# Design review: a nanobody against a Streptomyces helix-turn-helix regulator

The target was a helix-turn-helix transcriptional regulator from Streptomyces, or possibly one domain of it.

Target sequence: MSPSLLSQRDAAAVCGVSRSTIRRRRDAGRFPNAVQDGVLGWLIPEDDLRAAGLQLSRSAVPAGRIEAD

Starting nanobody, numbered sequentially along the chain: QVQLQESGGGLVQAGGSLRLSCAASGRTSSTFAMGWFRQAPGKEREFVAAILLSYGSTYDADSVKGRFAISRDNAKNTVYLQMNSLKPEDTAVYYCAAADVSRITGNSDGFGYWGQGTQVTVSS

Structure prediction before any mutation:
Amino acid sequence: MSPSLLSQRDAAAVCGVSRSTIRRRRDAGRFPNAVQDGVLGWLIPEDDLRAAGLQLSRSAVPAGRIEAD
Amino acid sequence: QVQLQESGGGLVQAGGSLRLSCAASGRTSSTFAMGWFRQAPGKEREFVAAILLSYGSTYDADSVKGRFAISRDNAKNTVYLQMNSLKPEDTAVYYCAAADVSRITGNSDGFGYWGQGTQVTVSS
């Protein structure tokens, strides 16, 4: 359902690296399809993270605010 | 097209709580975030909170941090805004919004689908 765009915070958590590492790699052009949203800030596609050689783990993301049905 | 329907607004005393709901329907496959905005009379609409639907991470405006919490159901079609410790300055029409990938590539703001709004009034 949802497109796989991650904030820099989420990208760091999913990839197991620091937020500053994500920012530096974005600044260096490693995420060519990253976009800057006026409300949410930088958003990075999962595919760009994988193409940059980062391993993604959904279980590493802090739980969002998900309520049980 | 995505349709959004808010509910849960009303009149509440300062210090009280309300929970807003927003149900999304229609074509939601390119929606990457849902959120809440508010507009008080005579003011510009302002961001309140958002949730990124893929991983569930949340973002809050500084003015509501620690008092409001956005969440979603497991089906990812409904988001909630839990509003605690309400103040008279929280009085506004609250709008649910959905952010879509197609709109972010065409401008700097992906939030392009909006509900009709629900009134929240906080009396002192």

All structures and outcomes described here were predicted computationally, and none was measured.

## Trial 1

The binder received F to Y at position 32 in CDR1 and Y to R at position 59 in CDR2. F32 had rested against target P3, L5 and L43, while Y59 had hydrogen-bonded to target S7 and touched R9 and L40. The variant ranked far better than the starting design and became the parent.

Y32 kept the ring contacts and added a hydrogen bond to target D37. R59 bonded to the target's V39 backbone and touched I66, while binder L52 reached I66 and binder S57 and T58 bonded to the target's G64 backbone. Both the new polar anchor and the closer hold on this loop may have helped.

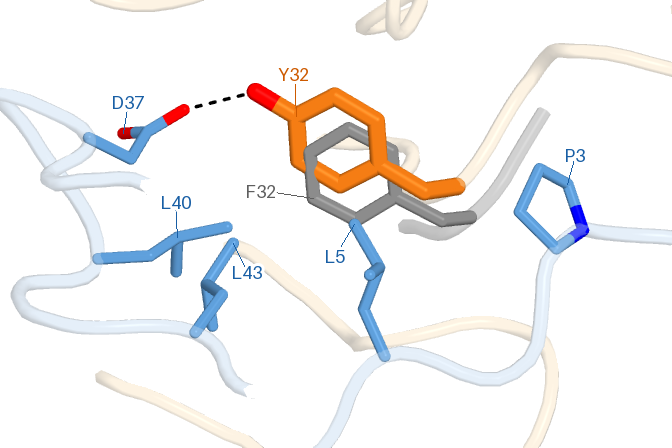
F to Y at position 32, with the old side chain gray, the new one orange, and target P3, L5, D37, L40 and L43 blue. Only one of the repeated predictions is pictured each time, with dashes for its possible hydrogen bonds; only those that persist from model to model count as bonds in the text.

## Trial 2

This trial paired S to A at position 30 in CDR1 with S to V at position 54 in CDR2. Both serines had grazed target P3, and S54 also S4, L5 and R58. The ranking was essentially unchanged, so the parent stayed. A30 remained peripheral, and V54 settled against target S2 and S4, small polar residues that probably offered a valine little.

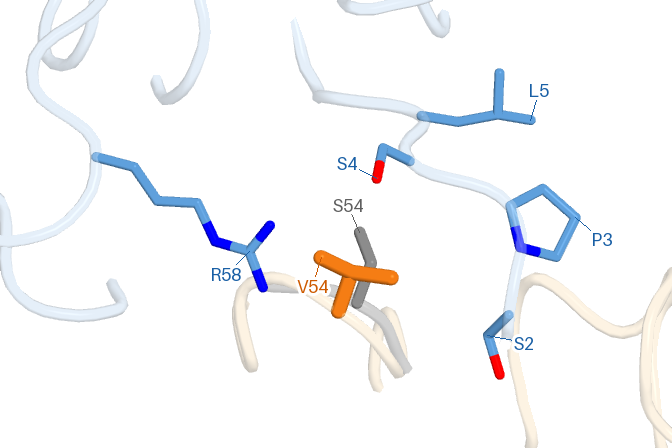
S to V at position 54, beside target S2, P3, S4, L5 and R58.

## Trial 3

Y to F at position 32 accompanied R to N at position 59. The old residues had hydrogen-bonded to target D37 and the V39 backbone, respectively. This design underperformed the parent in silico by a wide margin. F32 still packed but lacked the hydroxyl for D37, and the shorter N59 hardly reached V39. The binder shifted and lost contacts with target G64 and I66, suggesting that one or both bonds had helped set its orientation.

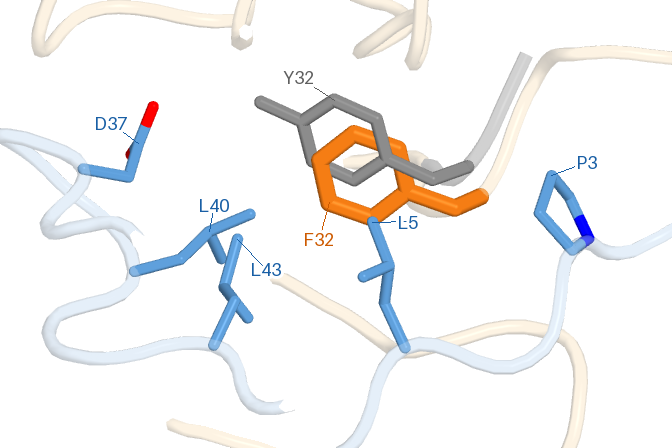
Y to F at position 32, among target P3, L5, D37, L40 and L43.

## Trial 4

The substitutions were R to Y at position 59 and, in CDR3, S to R at position 108 and F to G at position 111. R59 had spanned target V39 and I66, S108 had skimmed target Q36 to G38, and F111 had covered target V39 and L40. The variant was predicted to bind worse than the parent. Y59 bonded to target S7, but neither new CDR3 residue held a contact, and the binder moved, losing its bonds to target G64. Uncovering a hydrophobic patch plausibly contributed.

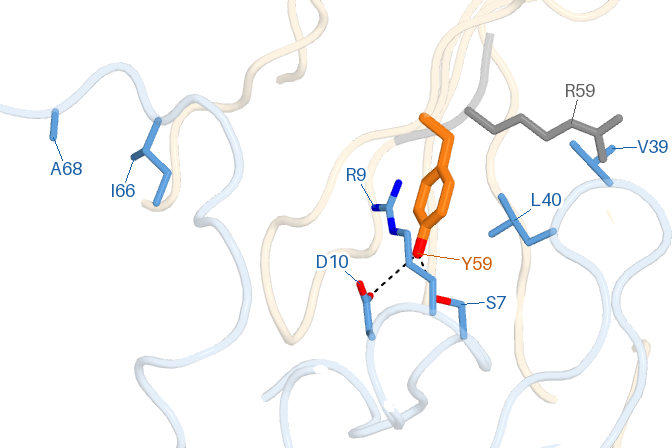
R to Y at position 59, with target residues including S7, V39, L40 and I66.

## Trial 5

S to L at position 30 was combined with N to W at position 107 and D to I at position 109. S30 had brushed target P3, N107 had brushed target Q36 and G38, and D109 had lain against target G38 and V39. The combination ranked worse than the parent. L30 stayed marginal, W107 made a main-chain bond with target Q36, and I109 met target V35 and D37. Greasy side chains may have suited this partly polar edge poorly.

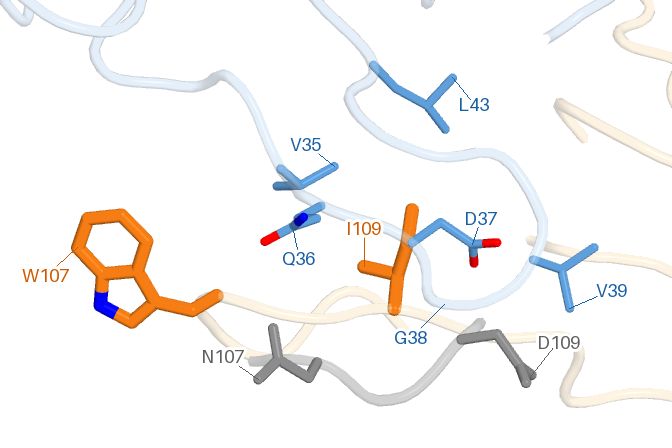
D to I at position 109 and N to W at position 107, near target V35 to V39.

## Trial 6

The only substitution was T to I at position 28, a CDR1 site with no lasting target contact. Predicted binding was far worse than the parent's. I28 made no lasting contact either, yet the binder shifted and its Y32 lost target L5, D37 and L43. An effect on CDR1 shape is possible, but local contacts did not explain the result.

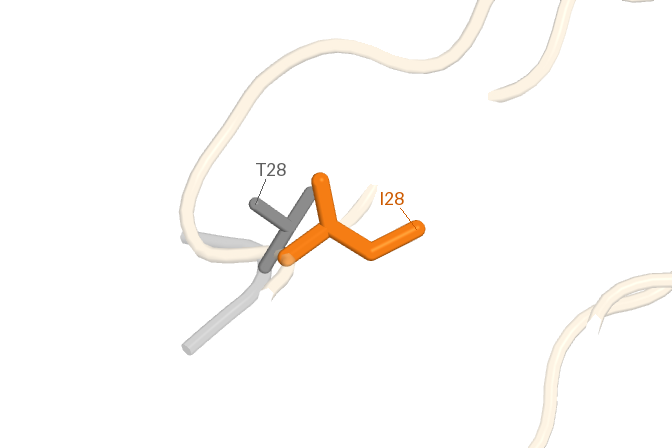
T to I at position 28, with the old binder overlaid on the new pose and no target residue near enough to draw.

## Trial 7

S to D at position 57 came with G to F at position 110. S57 had hydrogen-bonded to target D10 and the G64 backbone, and the backbone of G110 to target D37. The pair underperformed the parent in silico. D57 gained a salt bridge to target R9 but sat near the like-charged D10. F110 pressed against target V35 and D37, and binder Y32 lost its bond to D37. Repulsion or crowding could have outweighed the gains.

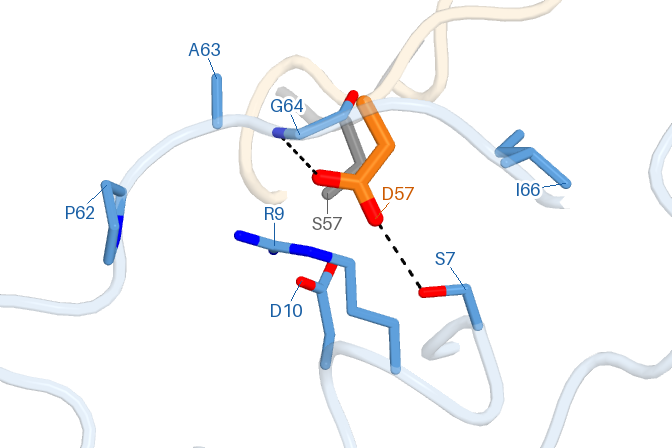
S to D at position 57, with target residues including S7, R9, D10 and G64.

## Trial 8

G to Y at position 110 was tried alone, replacing the CDR3 glycine whose backbone bonded to target D37. It ranked worse than the parent. Y110 lay against D37 and bonded to the target's Q36 backbone instead, while binder D109 lost target V39. A bulky ring here probably disturbed the fit of CDR3 against this loop.

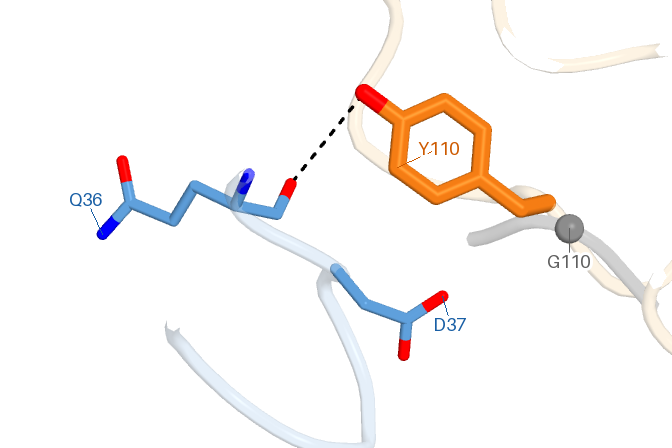
G to Y at position 110, next to target Q36 and D37.

## Trial 9

This trial made Y to L at position 55, S to G at position 57 and D to E at position 109. On the target, D10, V14 and R58 had met binder Y55; D10, G64 and I66 had met S57; and G38 and V39 had met D109. The parent outperformed this variant in silico. L55 reached only target L6 and D10, G57 lost the serine's hydrogen bonds, and E109 held no contact. Any of these losses could have been responsible.

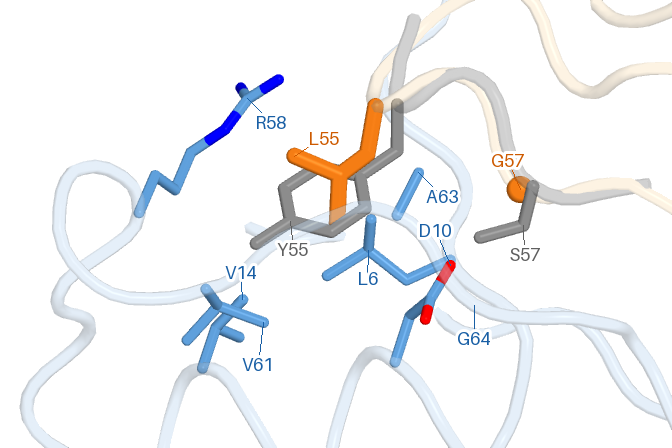
Y to L at position 55 and S to G at position 57, near target L6, D10, V14, R58 and G64.

## Trial 10

S to N at position 30 joined two reversions, Y to F at position 32 and R to Y at position 59. S30 had grazed target P3, while Y32 and R59 had bonded to target D37 and V39. The result ranked worse than the parent. N30 added nothing evident, F32 lost the D37 bond, and Y59 bonded to target S7 and D10. Those bonds apparently did not compensate for a looser hold on target D37, G64 and I66.

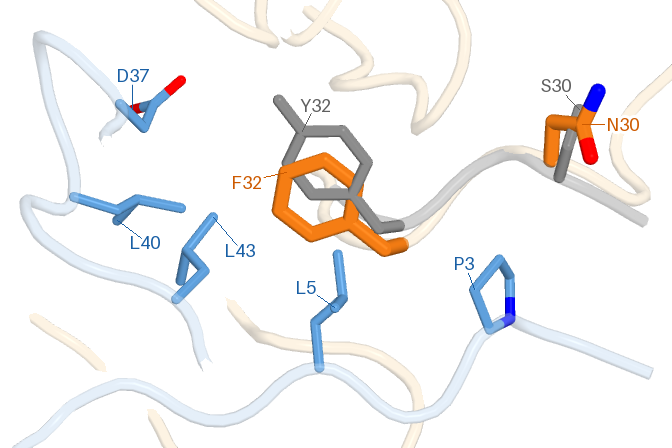
Y to F at position 32 and S to N at position 30, with target P3, L5, D37, L40 and L43.

## Trial 11

The binder took T to L at position 31, G to V at position 56 and S to Y at position 57. The T31 backbone had bonded to target S2, G56 had skimmed target A63, and S57 had bridged target D10 and G64. The design was predicted to bind far worse than the parent. L31 only brushed S2, while V56 met target I66 and Y57 met target S7. Binder T58 lost its main-chain pairing with target G64 and I66, which the added bulk may have pried apart.

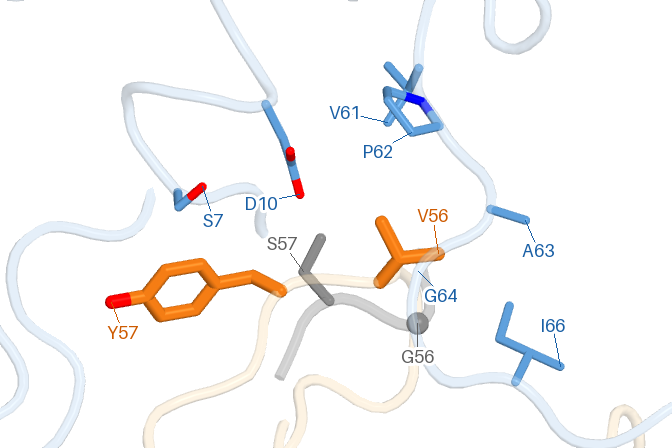
S to Y at position 57 and G to V at position 56, near target S7, D10, G64 and I66.

## Trial 12

Y to N at position 32 was paired with S to E at position 54. Y32 had engaged target P3, L5, D37 and L43, whereas S54 had lightly touched target P3 to L5 and R58. Against the parent, the pair ranked far worse. N32 retained only a faint contact with L5. E54 formed a salt bridge with R58 but approached the target's acidic E46. Losing the ring was the likelier cost, though repulsion may have added to it.

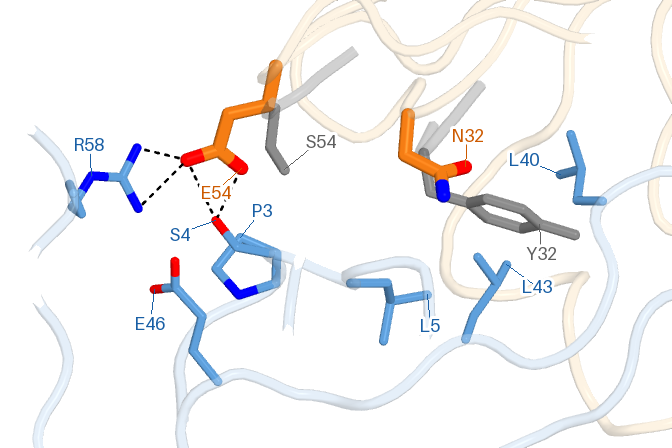
Y to N at position 32 and S to E at position 54, with target residues including L5, L43, E46 and R58.

## Trial 13

Y to W at position 32 and G to D at position 110 replaced residues that had both hydrogen-bonded to target D37. The variant heavily underperformed the parent in silico. No reliable arrangement of the complex emerged, so its contacts could not be read. An oversized ring and an acid near D37 were possible causes.

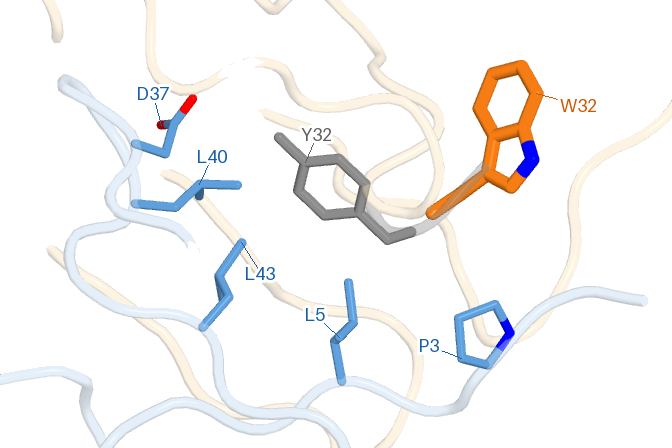
Y to W at position 32, with target P3, L5, D37, L40 and L43.

## Trial 14

The substitutions were S to V at position 54, R to I at position 59 and D to Y at position 109. S54 had sat loosely by target S4, R59 had bonded to the target's V39 backbone, and D109 had touched target G38 and V39. Together they ranked far worse than the parent. V54 met target S2 and S4, I59 met target L40 and I66, and Y109 met target V35 and D37. Since V54 had been tolerated in trial 2, the lost arginine bond or the bulk beside D37 probably mattered more.

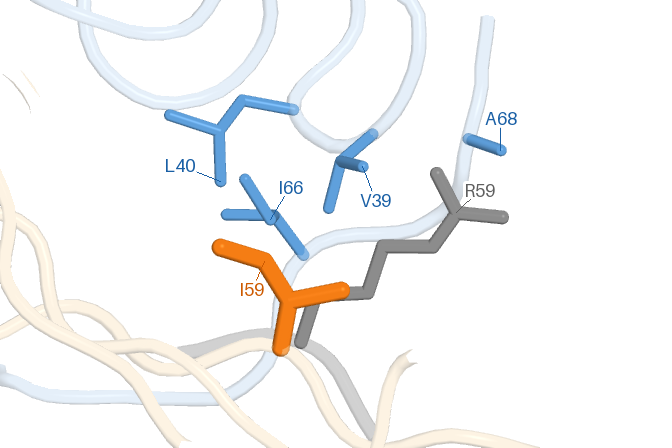
R to I at position 59, beside target V39, L40, I66 and A68.

## Trial 15

L to K at position 52 changed a CDR2 residue that had nestled against target L43 and I66. Binding was predicted to be worse than for the parent. K52 only skimmed target S7, D10 and L40. Binder T58 traded its main-chain bonds with target G64 and I66 for pairing with E67, and binder R59 formed a salt bridge with target D69. A charge in this hydrophobic spot likely displaced the target loop.

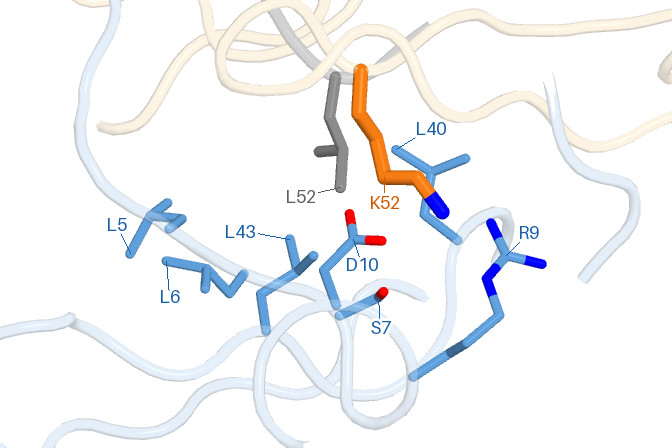
L to K at position 52, with target residues including S7, D10, L40 and L43.

## Trial 16

Y to M at position 55 replaced a CDR2 ring that had leaned on target D10, V14 and R58. The variant outperformed the parent in silico and took its place. M55 contacted target L6, D10, V14 and V61, and binder S57 settled onto target G64. The flexible methionine probably fitted this largely hydrophobic patch better than tyrosine, with a reach that the leucine of trial 9 lacked.

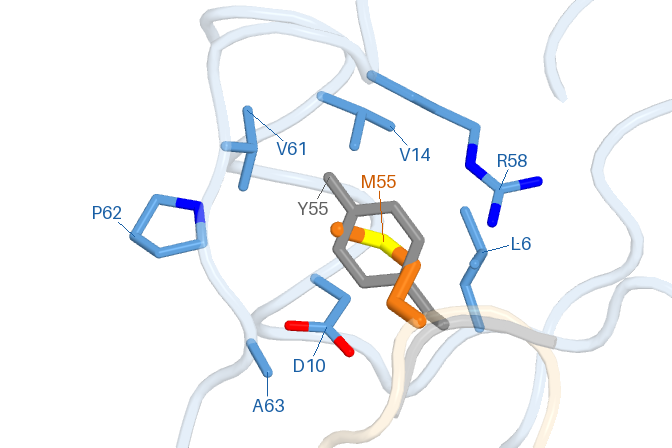
Y to M at position 55, among target L6, D10, V14, R58 and V61.

## Trial 17

On the new parent, Y to F at position 32 was made alone. Y32 had touched target L5 and L43 and hydrogen-bonded to D37. The design ranked worse. F32 packed against target P3, L5 and L43 without the bond, and binder K65 came near the like-charged target R65. Because only a hydroxyl was removed, this was the clearest sign that its bond to D37 mattered.

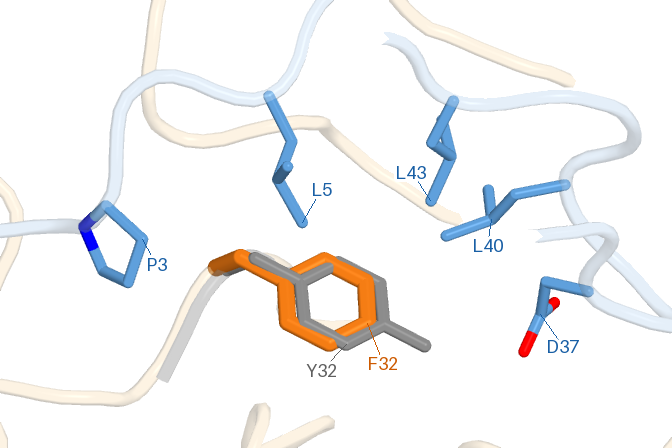
Y to F at position 32, beside target P3, L5, D37, L40 and L43.

## Trial 18

This trial combined L to W at position 53, S to Y at position 54 and F to W at position 111. L53 had grazed target S2, S54 had touched target S4 and bonded with L5 and R58, and F111 had covered target V39 and L40. The design was predicted to bind better and became the parent.

W53 rested on S2. Y54 lay against target S4, L6 and R58 and hydrogen-bonded to E46, while W111 kept V39 and bonded to target D37. Rings that both pack and donate hydrogen bonds plausibly suited these acidic sites, offsetting the loss of binder G110's bond to D37. No substitution could be credited individually.

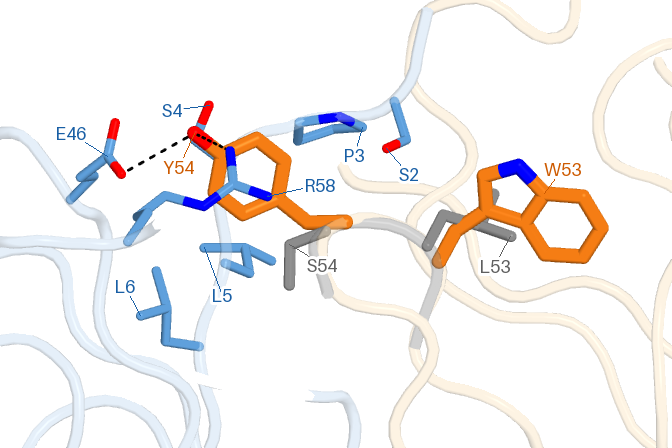
S to Y at position 54 and L to W at position 53, near target S2, S4, L6, E46 and R58.

## Trial 19

T to V at position 58 came with R to S at position 59 and V to A at position 101. The T58 backbone had paired with target G64 and I66, R59 had engaged target V39, I66 and A68, and V101 in CDR3 had touched target P3. The variant ranked worse than the parent. V58 preserved the pairing, but S59 kept only I66 and A101 scarcely reached P3, so the shortened side chains were the likelier cause.

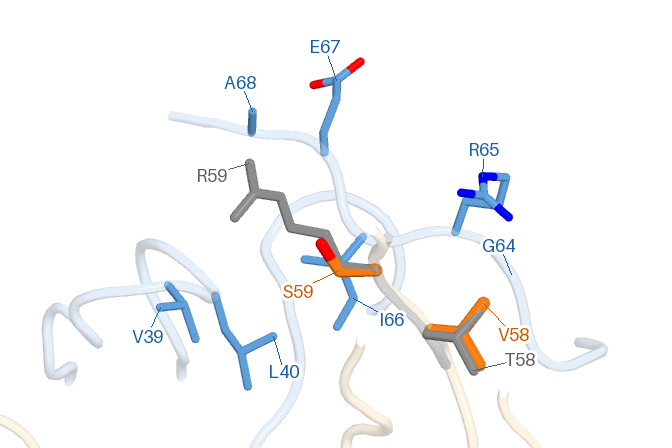
R to S at position 59 and T to V at position 58, near target V39, G64, I66 and A68.

## The best design and what the predictions favor

The best design came from trial 18 and ranked far better than the start, with a confidently predicted interface. It carried Y32 and R59 from trial 1, M55 from trial 16, and W53, Y54 and W111 from trial 18.

Final sequence: QVQLQESGGGLVQAGGSLRLSCAASGRTSSTYAMGWFRQAPGKEREFVAAILWYMGSTRDADSVKGRFAISRDNAKNTVYLQMNSLKPEDTAVYYCAAADVSRITGNSDGWGYWGQGTQVTVSS

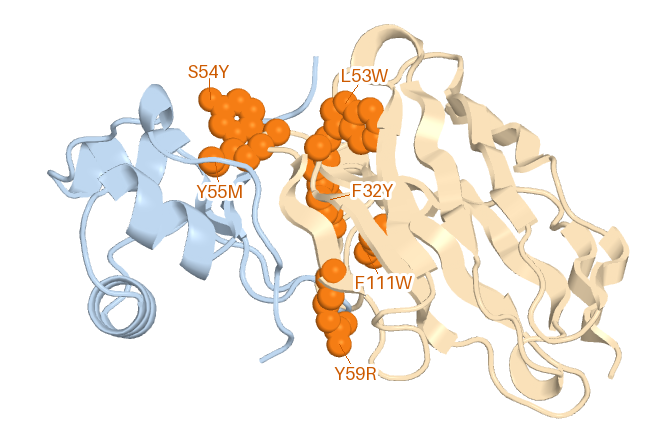
The final complex, with the target pale blue, the binder pale orange and side chains that differ from the start as orange spheres.

The predictions favored hydrophobic packing combined with hydrogen bonds to the target's acids. Tyrosine at binder position 32 was the best-supported choice, with its ring on target P3, L5 and L43 and its hydroxyl on D37. Single substitutions also supported leucine at 52 against target L43 and I66, methionine at 55 against target L6, V14 and V61, and glycine at 110. Binder W53, Y54 and W111 were favored as a group, the latter two bonding to target E46 and D37.

In CDR2, the favored designs kept a small polar S57 between target D10 and G64, main-chain pairing at position 58, and a long R59 reaching the target's V39 backbone, although none of these was varied alone. Binder framework residues F37 and F47 also covered V39.

The predictions disfavored replacing binder Y32, placing lysine at 52 or isoleucine at 28, and adding a ring at 110. Combined substitutions argued less directly against bulk at 56 and 57, acids facing target D10 or E46, and removing the ring at 111. New salt bridges did not rescue designs that gave up the hold on target D37 or on the loop from G64 to I66.